The target was a bacterial acyl carrier protein, a small protein that holds growing acyl chains during biosynthesis. The site was largely helical, with adjoining loops, and the binder was a nanobody. All structures were computed, and the effect of each substitution was inferred from the modelled interface rather than measured.

Target sequence: MEIKDQVRAFITSNFYVADPATLSDDVSLLDRGIIDSTGVLEVIFFIEETFGIKVEDSEMLPDNLDSIDRISNFITRKLA

Starting nanobody: QVQLQESGGGLVQAGGSLRLSCVASGRIYSSDLMVWFRQAPGKERKFVAAIMDGSTRYAESVKGRFTISRDNAKNTVHLQMNSLKPEDTAVYYCHSRQRRTREYYWGKGTQVTVSS

Predicted structure:
């Protein structure tokens, strides 16, 4: 299963998404209210458990975490 | 519906230890996010520690001194606080996000006071 597919499955199964079929990969998860500040902690735990990477406090940024694309790209960079 | 109740706070000298407990009145599961926050007078509420599915995360200021743990059979989360400093003085709050219902719960807090 591709990284992006795993990220999408986690987001749509773990958080409320009114219409998953219309949730594009580039949409802001914070602006849409899909995740909040504690939801970011859940995303971090998912990343660490599923991909075996360590997320540093300095890496907890919207550029890394605020969309399916950003989360997926972040995971890819950490695994490289 | 989950209700959270913290206990174990109190007055302790610097260098001492306290163990906080957060008892849930409803069922909690290992997959539920459980978090400790603290709030010093006049300050914003700050993250202390979190646990989900056996994985833990700590604020930098408490790493190596505090340990979060979970006893799911007793619906309880603990925060073991060692080597306490006056800077740890705050009201400590238990917080939960239930994965299945996506609902959030807060406890009413327990006061921890660390004297020099």
């Amino acid at each position: 299963m591709e990284i992006k597919d795993q990220v999408r499955a986690f987001i749509t199964s773990n958080f409320y998404v009114a219409d998953p079929a219309t949730l594009s990969d580039d949409v802001s998860l914070l602006d849409r209210g899909i995740i909040d500040s504690t939801g970011v902690l859940e995303v971090i735990f998912f990343i660490e458990e599923t991909f075996g990477i360590k997320v540093e406090d300095s890496e907890m940024l919207p550029d890394n975490l605020d969309s399916i694309d950003r989360i997926s790209n972040f995971i890819t960079r950490k695994l490289a | 519906q989950v209700q959270l109740q913290e206990s174990g706070g109190g007055l302790v000298q610097a260098g001492g230890s306290l163990r906080l407990s957060c008892v849930a009145s409803g069922r909690i599961y290992s997959s539920d996010l459980m978090v400790w926050f603290r709030q010093a007078p006049g300050k914003e509420r700050k993250f202390v520690a979190a646990i989900m599915d056996g994985s833990t995360r700590y604020a930098e200021s408490v790493k190596g001194r505090f340990t979060i743990s979970r006893d799911n059979a007793k619906n309880t989360v603990h925060l073991q606080m060692n080597s306490l400093k006056p800077e740890d003085t705050a009201v400590y709050y238990c917080h939960s996000r239930q994965r299945r219902t996506r609902e959030y719960y807060w406890g009413k807090g327990t006061q921890v006071t660390v004297s020099s």

Numbering is sequential along each chain rather than by an antibody convention. At the outset, the nanobody's CDR1, CDR2 and framework covered the target's Thr38, Leu41, Glu42 and Phe45. CDR2 also reached the target's Glu48, Glu49 and Asp57, while CDR3 met residues 13 to 16, Asp36 and Glu42. All substitutions were made in the nanobody.

Trial 1 changed methionine 52 to leucine and aspartate 53 to asparagine, both in CDR2, for a predicted gain. Leu52 kept methionine's contacts with the target's Glu42 and Phase45-centred surface, including Phe45 itself. Asp53 had grazed the target's Glu49, whereas Asn53 had no consistent partner. Removing a negative charge near a glutamate may have helped, but neither substitution was tested alone. The nanobody's His95 and Tyr104 also gained contacts with the target's Thr38, while Leu33 and Arg99 lost some packing. The pair entered the running best.

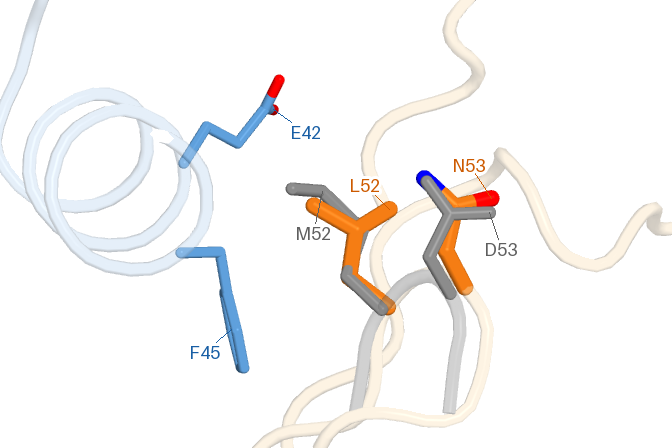
Methionine 52 to leucine and aspartate 53 to asparagine, with the target's Glu42 and Phe45; old side chains are gray, new ones orange and target residues blue. The close-ups each come from a single predicted structure, whose polar contacts are dashed; the description keeps to bonds found in a majority of the models.

In trial 2, serine 55 to glycine in CDR2 was predicted to be harmless. Serine had rested against the target's Phe45 and hydrogen-bonded to Glu49, while glycine only brushed Phe45. Those contacts appeared dispensable, but the running best kept serine.

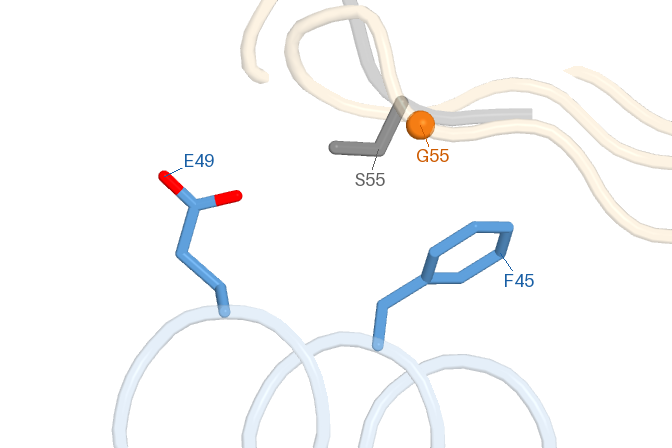
Serine 55 to glycine, with the target's Phe45 and Glu49.

Tyrosine 104 to histidine, in trial 3, was predicted to be helpful and was carried forward. This CDR3 position kept its hydrogen bond to the target's Asp36 but gave up packing against Asp36 and Thr38. The nanobody's Phe37 now met Thr38, and His95 lost its hydrogen bond there. The smaller polar ring may have let the surfaces settle together better.

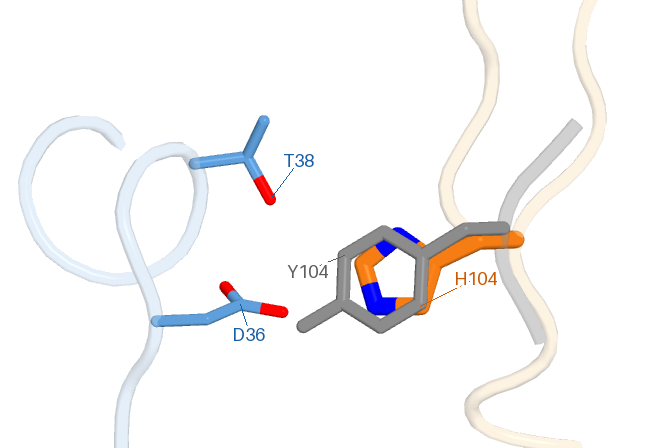
Tyrosine 104 to histidine, with the target's Asp36 and Thr38.

Trial 4, serine 31 to glycine in CDR1, was predicted to be harmless. Neither residue engaged the target consistently, and the running best was unchanged.

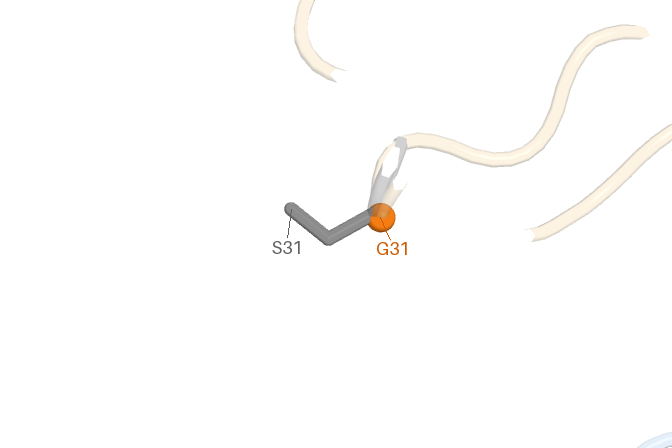
Serine 31 to glycine, with no target residue near enough to draw.

Trial 5 combined alanine 50 to isoleucine in CDR2 with histidine 104 to lysine, giving a large predicted loss. Ile50 added the target's Leu41 to alanine's contact with Phe45, and Lys104 made a salt bridge with Asp36 in place of a hydrogen bond. However, the nanobody's Leu33 lost Thr38 and Phe45, and Val35 lost Leu41. The larger isoleucine may have propped the surfaces apart, though lysine could also have contributed. Neither was kept.

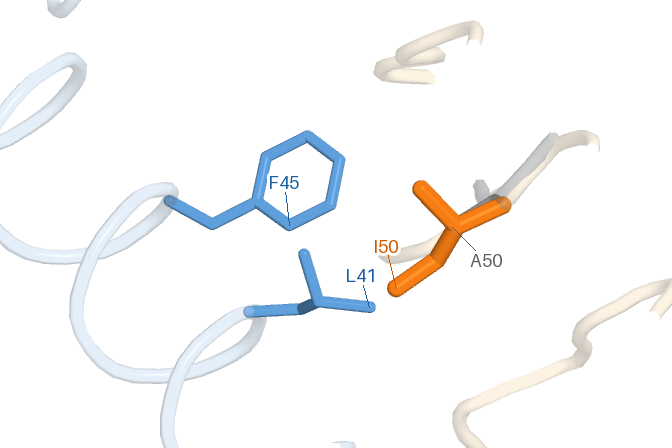
Alanine 50 to isoleucine, with the target's Leu41 and Phe45.

A large predicted loss followed leucine 33 to aspartate in trial 6. This CDR1 leucine had lain against the target's Thr38, Glu42 and Phe45, and the variant could not be placed reliably on the target. A carboxylate beside Glu42, replacing a nonpolar contact, was a plausible cause.

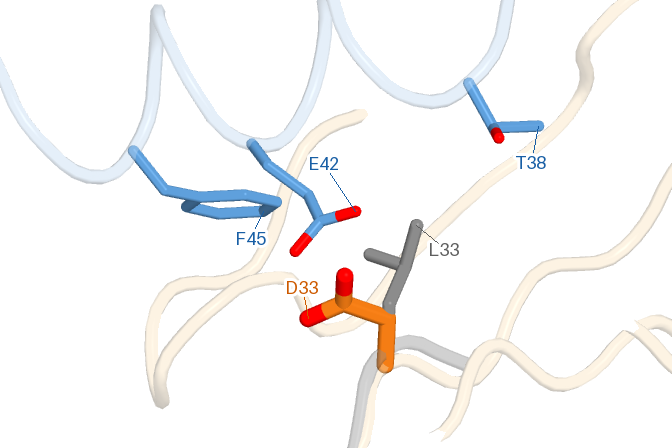
Leucine 33 to aspartate, overlaid on the earlier design's pose, with the target's Thr38, Glu42 and Phe45.

In trial 7, histidine 95 to arginine and arginine 99 to lysine, both in CDR3, were together predicted to be harmful. Histidine had only skimmed the target's Thr38, whereas Arg95 lay against it and formed a salt bridge with Asp36. Lys99 lost arginine's hydrogen bond to the target's Asn14. The new salt bridge did not secure a net gain, and the two effects could not be separated.

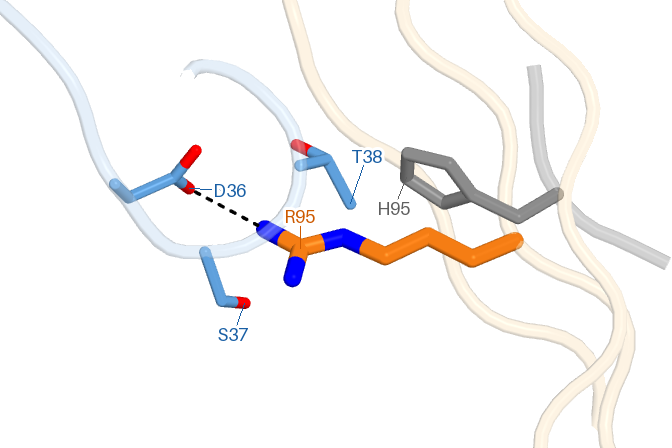
Histidine 95 to arginine, with the target's Asp36, Ser37 and Thr38.

Trial 8 changed leucine 33 to asparagine and produced a large predicted loss. Asparagine still touched the target's Glu42 but lost Thr38 and Phase45-side packing. Because it is neutral and close to leucine in size, the result suggested that the position needed a nonpolar surface, not merely the absence of negative charge.

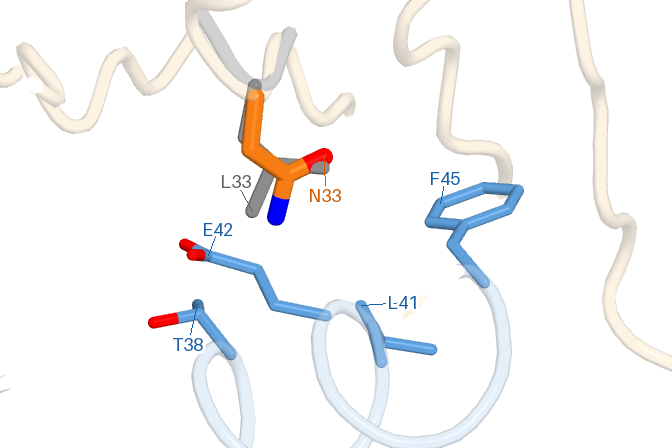
Leucine 33 to asparagine, with the target's Thr38, Leu41, Glu42 and Phe45.

Arginine 57 to tyrosine, in trial 9, was predicted to be very harmful. This CDR2 arginine had lain along the target's Ile44 and Phe45, formed salt bridges with Glu48 and Asp57, and hydrogen-bonded to the backbone of Val55. Tyrosine lacks the charge to bridge those acids, and the modelled arrangement became uncertain.

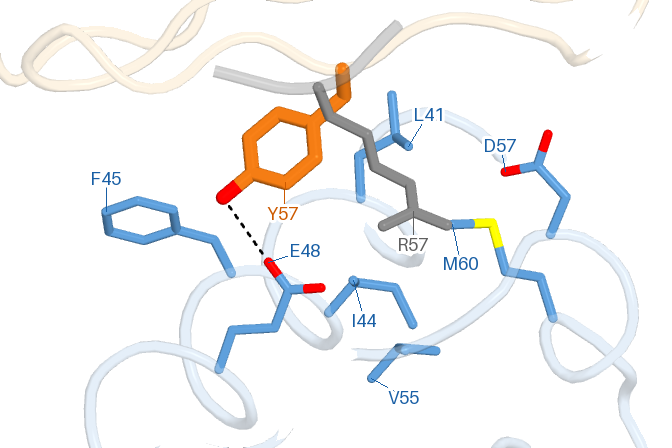
Arginine 57 to tyrosine, with target residues including Ile44, Phe45, Glu48, Val55 and Asp57.

Trial 10, leucine 33 to lysine, brought a large predicted loss. No dependable complex emerged to replace leucine's contacts with the target's Thr38, Glu42 and Phe45. A positive charge might have seemed suited to Glu42, but the result again pointed to a need for nonpolar packing.

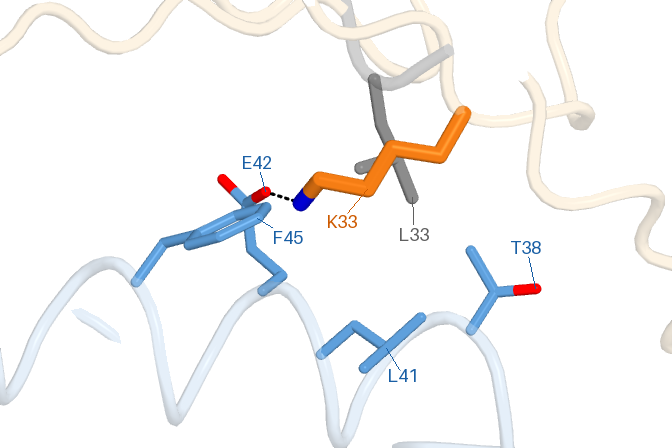
Leucine 33 to lysine, with the target's Thr38, Leu41, Glu42 and Phe45.

In trial 11, valine 35 to asparagine in CDR1 was predicted to be harmful. Valine had sat against the target's Leu41, while asparagine made only glancing contact with Leu41 and Thr38. A polar amide was probably a poor partner for the leucine.

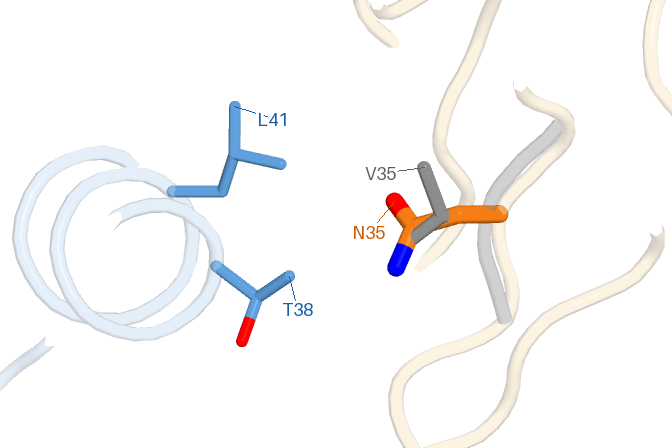
Valine 35 to asparagine, with the target's Thr38 and Leu41.

Trial 12 changed arginine 57 to tryptophan, with a large predicted loss. The variant had no well-defined placement on the target. As with tyrosine, a bulky neutral ring apparently could not stand in for a flexible side chain linking the target's Glu48, Asp57 and Val55.

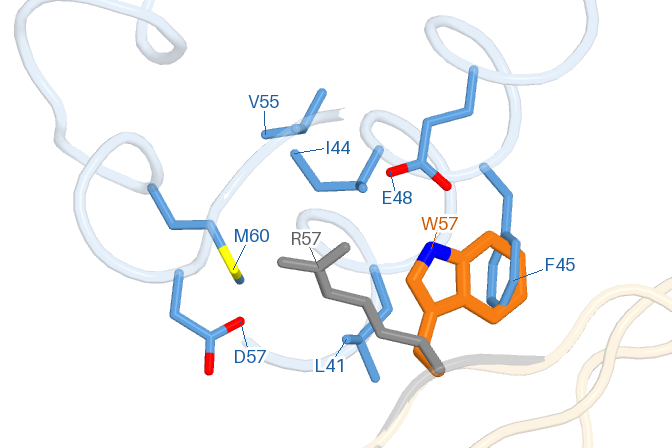
Arginine 57 to tryptophan, overlaid on the earlier design's pose, with target residues including Phe45, Glu48, Val55 and Asp57.

Trial 13 repeated serine 55 to glycine, now alongside His104, and gave a predicted gain. As in trial 2, the position lost its hydrogen bond to the target's Glu49 and most of its contact with Phe45. Glycine may have eased the CDR2 turn, but the contacts did not explain why the two trials differed. Gly55 joined the running best.

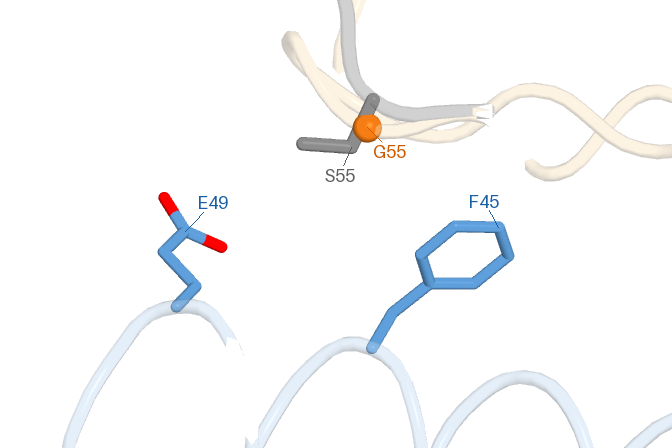
Serine 55 to glycine, with the target's Phe45 and Glu49.

Leucine 52 to tyrosine was predicted to be very harmful in trial 14. Tyrosine kept the contact with the target's Phe45 but lost that with Glu42. A rigid ring probably fitted poorly in a space that had accepted both methionine and leucine.

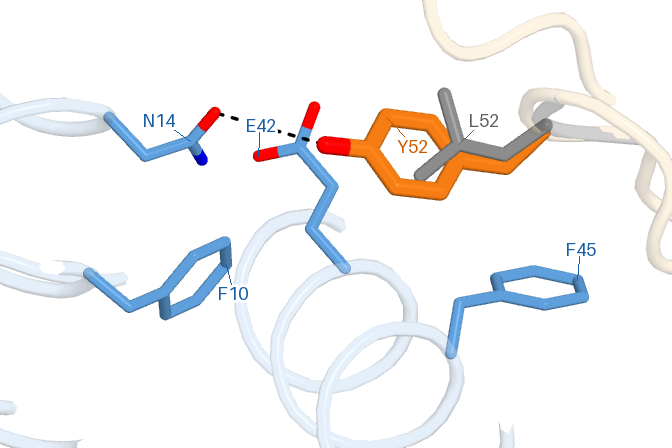
Leucine 52 to tyrosine, with the target's Phe10, Asn14, Glu42 and Phe45.

In trial 15, arginine 102 to glycine in CDR3 led to a predicted loss. Arginine had hydrogen-bonded to the backbone of the target's Ser13 and rested against Phe15 and Tyr16. Glycine kept none of these contacts, suggesting that the long side chain helped secure this edge of the site.

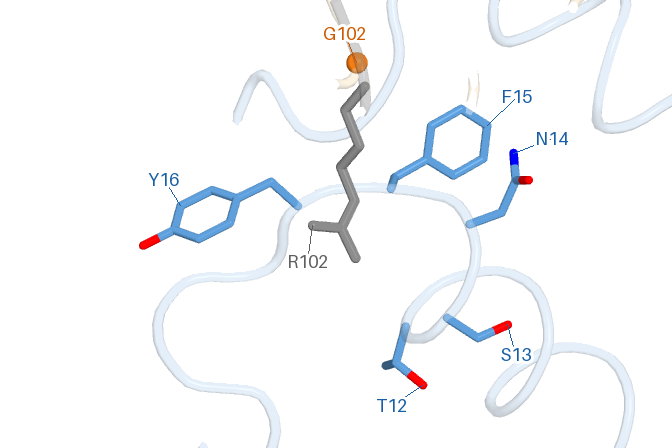
Arginine 102 to glycine, with target residues Thr12 to Tyr16.

Trial 16, arginine 57 to isoleucine, was predicted to be harmful, though less so than the aromatic replacements. Isoleucine preserved packing against the target's Ile44 and Phe45 but lost both salt bridges and the hydrogen bond to Val55. Elsewhere, the nanobody's Leu52 lost Glu42, Arg99 lost packing against Asn14, and Glu60 shifted relative to the target's Asp57. Nonpolar contact seemed to supply only part of arginine's contribution.

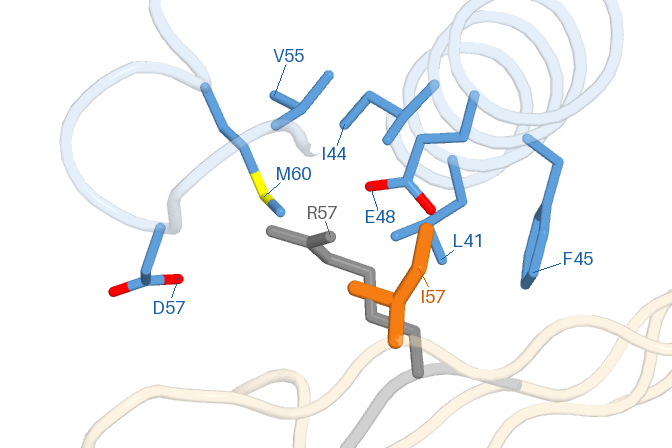
Arginine 57 to isoleucine, with target residues including Ile44, Phe45, Glu48, Val55 and Asp57.

Trial 17 paired arginine 57 to histidine with arginine 102 to tyrosine, for a large predicted loss. His57 touched the target's Ile44, Phe45, Glu48 and Val55 and hydrogen-bonded to Glu48, but formed no salt bridge. Tyr102 kept Phe15 while losing Ser13 and Tyr16, and Arg99 again lost packing against Asn14. Earlier trials suggested that removing either arginine was costly, but their shares here were unresolved.

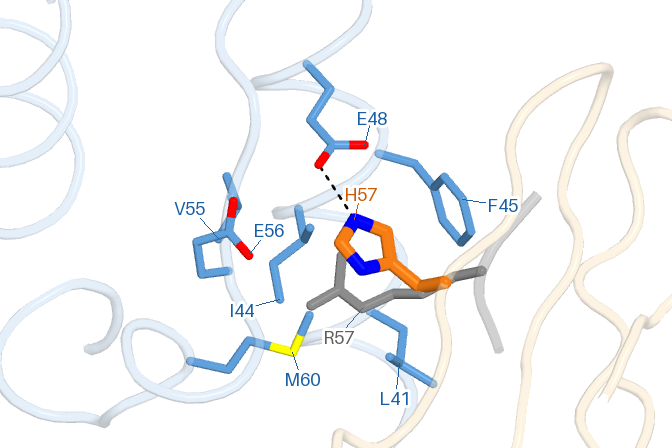
Arginine 57 to histidine, with target residues including Ile44, Phe45, Glu48 and Val55.

Alanine 50 to arginine and arginine 99 to lysine, combined in trial 18, were predicted to be very harmful. The originals had contacted the target's Phe45 and Asn14, respectively, and the variant's position on the target was unreliable. A long charged side chain may have crowded Phe45, but neither substitution was isolated.

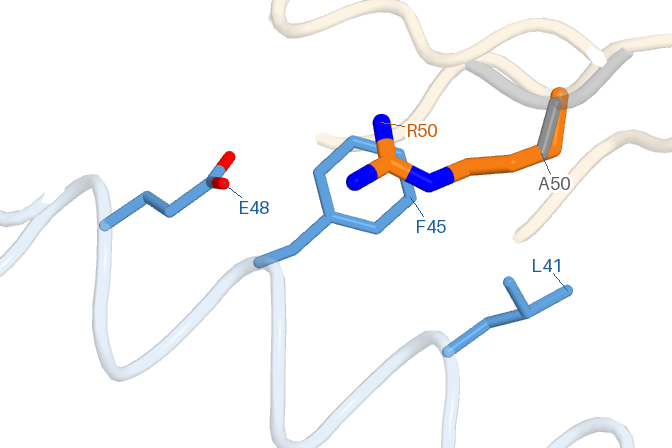
Alanine 50 to arginine, overlaid on the earlier design's pose, with the target's Leu41, Phe45 and Glu48.

Trial 19 changed leucine 33 to lysine and alanine 50 to proline, yielding a large predicted loss. Both originals had touched the target's Phe45, and no trustworthy arrangement was found without them. Lys33 alone had done similar damage in trial 10, so little could be inferred about proline.

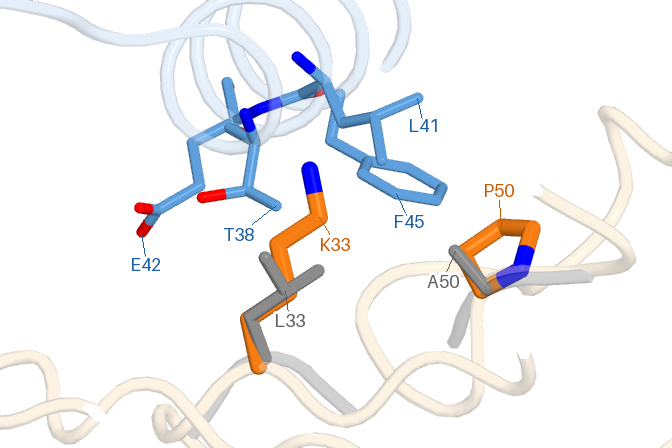
Leucine 33 to lysine and alanine 50 to proline, overlaid on the earlier design's pose, with the target's Thr38, Leu41, Glu42 and Phe45.

The overall best was the design from trial 13, carrying Leu52, Asn53, Gly55 and His104. It represented a large predicted gain over the start, and its interface was modelled with confidence. In this model, Asn53 hydrogen-bonded to the target's Glu49, while the contacts of Val35 and His104 were not among the consistent ones.

Final nanobody: QVQLQESGGGLVQAGGSLRLSCVASGRIYSSDLMVWFRQAPGKERKFVAAILNGGTRYAESVKGRFTISRDNAKNTVHLQMNSLKPEDTAVYYCHSRQRRTREHYWGKGTQVTVSS

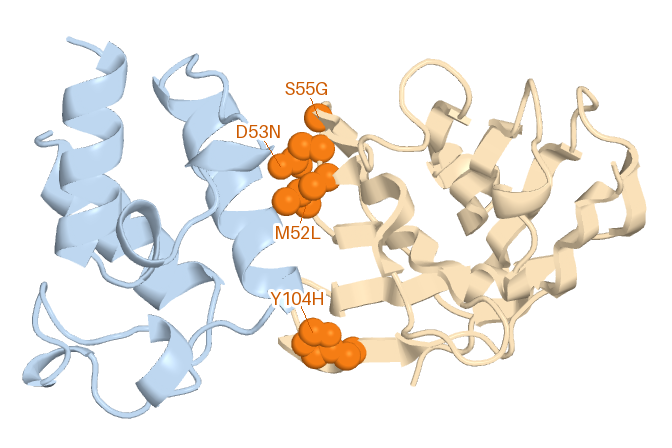
The final complex, with the target pale blue, the nanobody pale orange and side chains differing from the start shown as orange spheres.

Overall, the predictions favored compact nonpolar side chains over the target's Leu41 and Phe45: the nanobody's Leu33, Val35 and Leu52, with Ala50, whose replacements were tested only in pairs. Around these, they favored Arg57 bridging the target's Glu48 and Asp57, and Arg102 reaching Ser13, Phe15 and Tyr16. The nanobody's Phe47 met Leu41, Arg97 linked Asn14, Phe15 and Glu42, and Arg99 held Asn14, though none was changed on its own. Histidine was preferred to tyrosine at 104, and glycine was harmless or helpful at 55. The predictions argued against polar residues at 33 or 35, a bulky ring at 52, and giving up the arginine at 57 or 102. Neither variant that added a salt bridge to the target's Asp36 came out ahead, which favored preserving the nonpolar center and its surrounding arginines over adding charge pairs.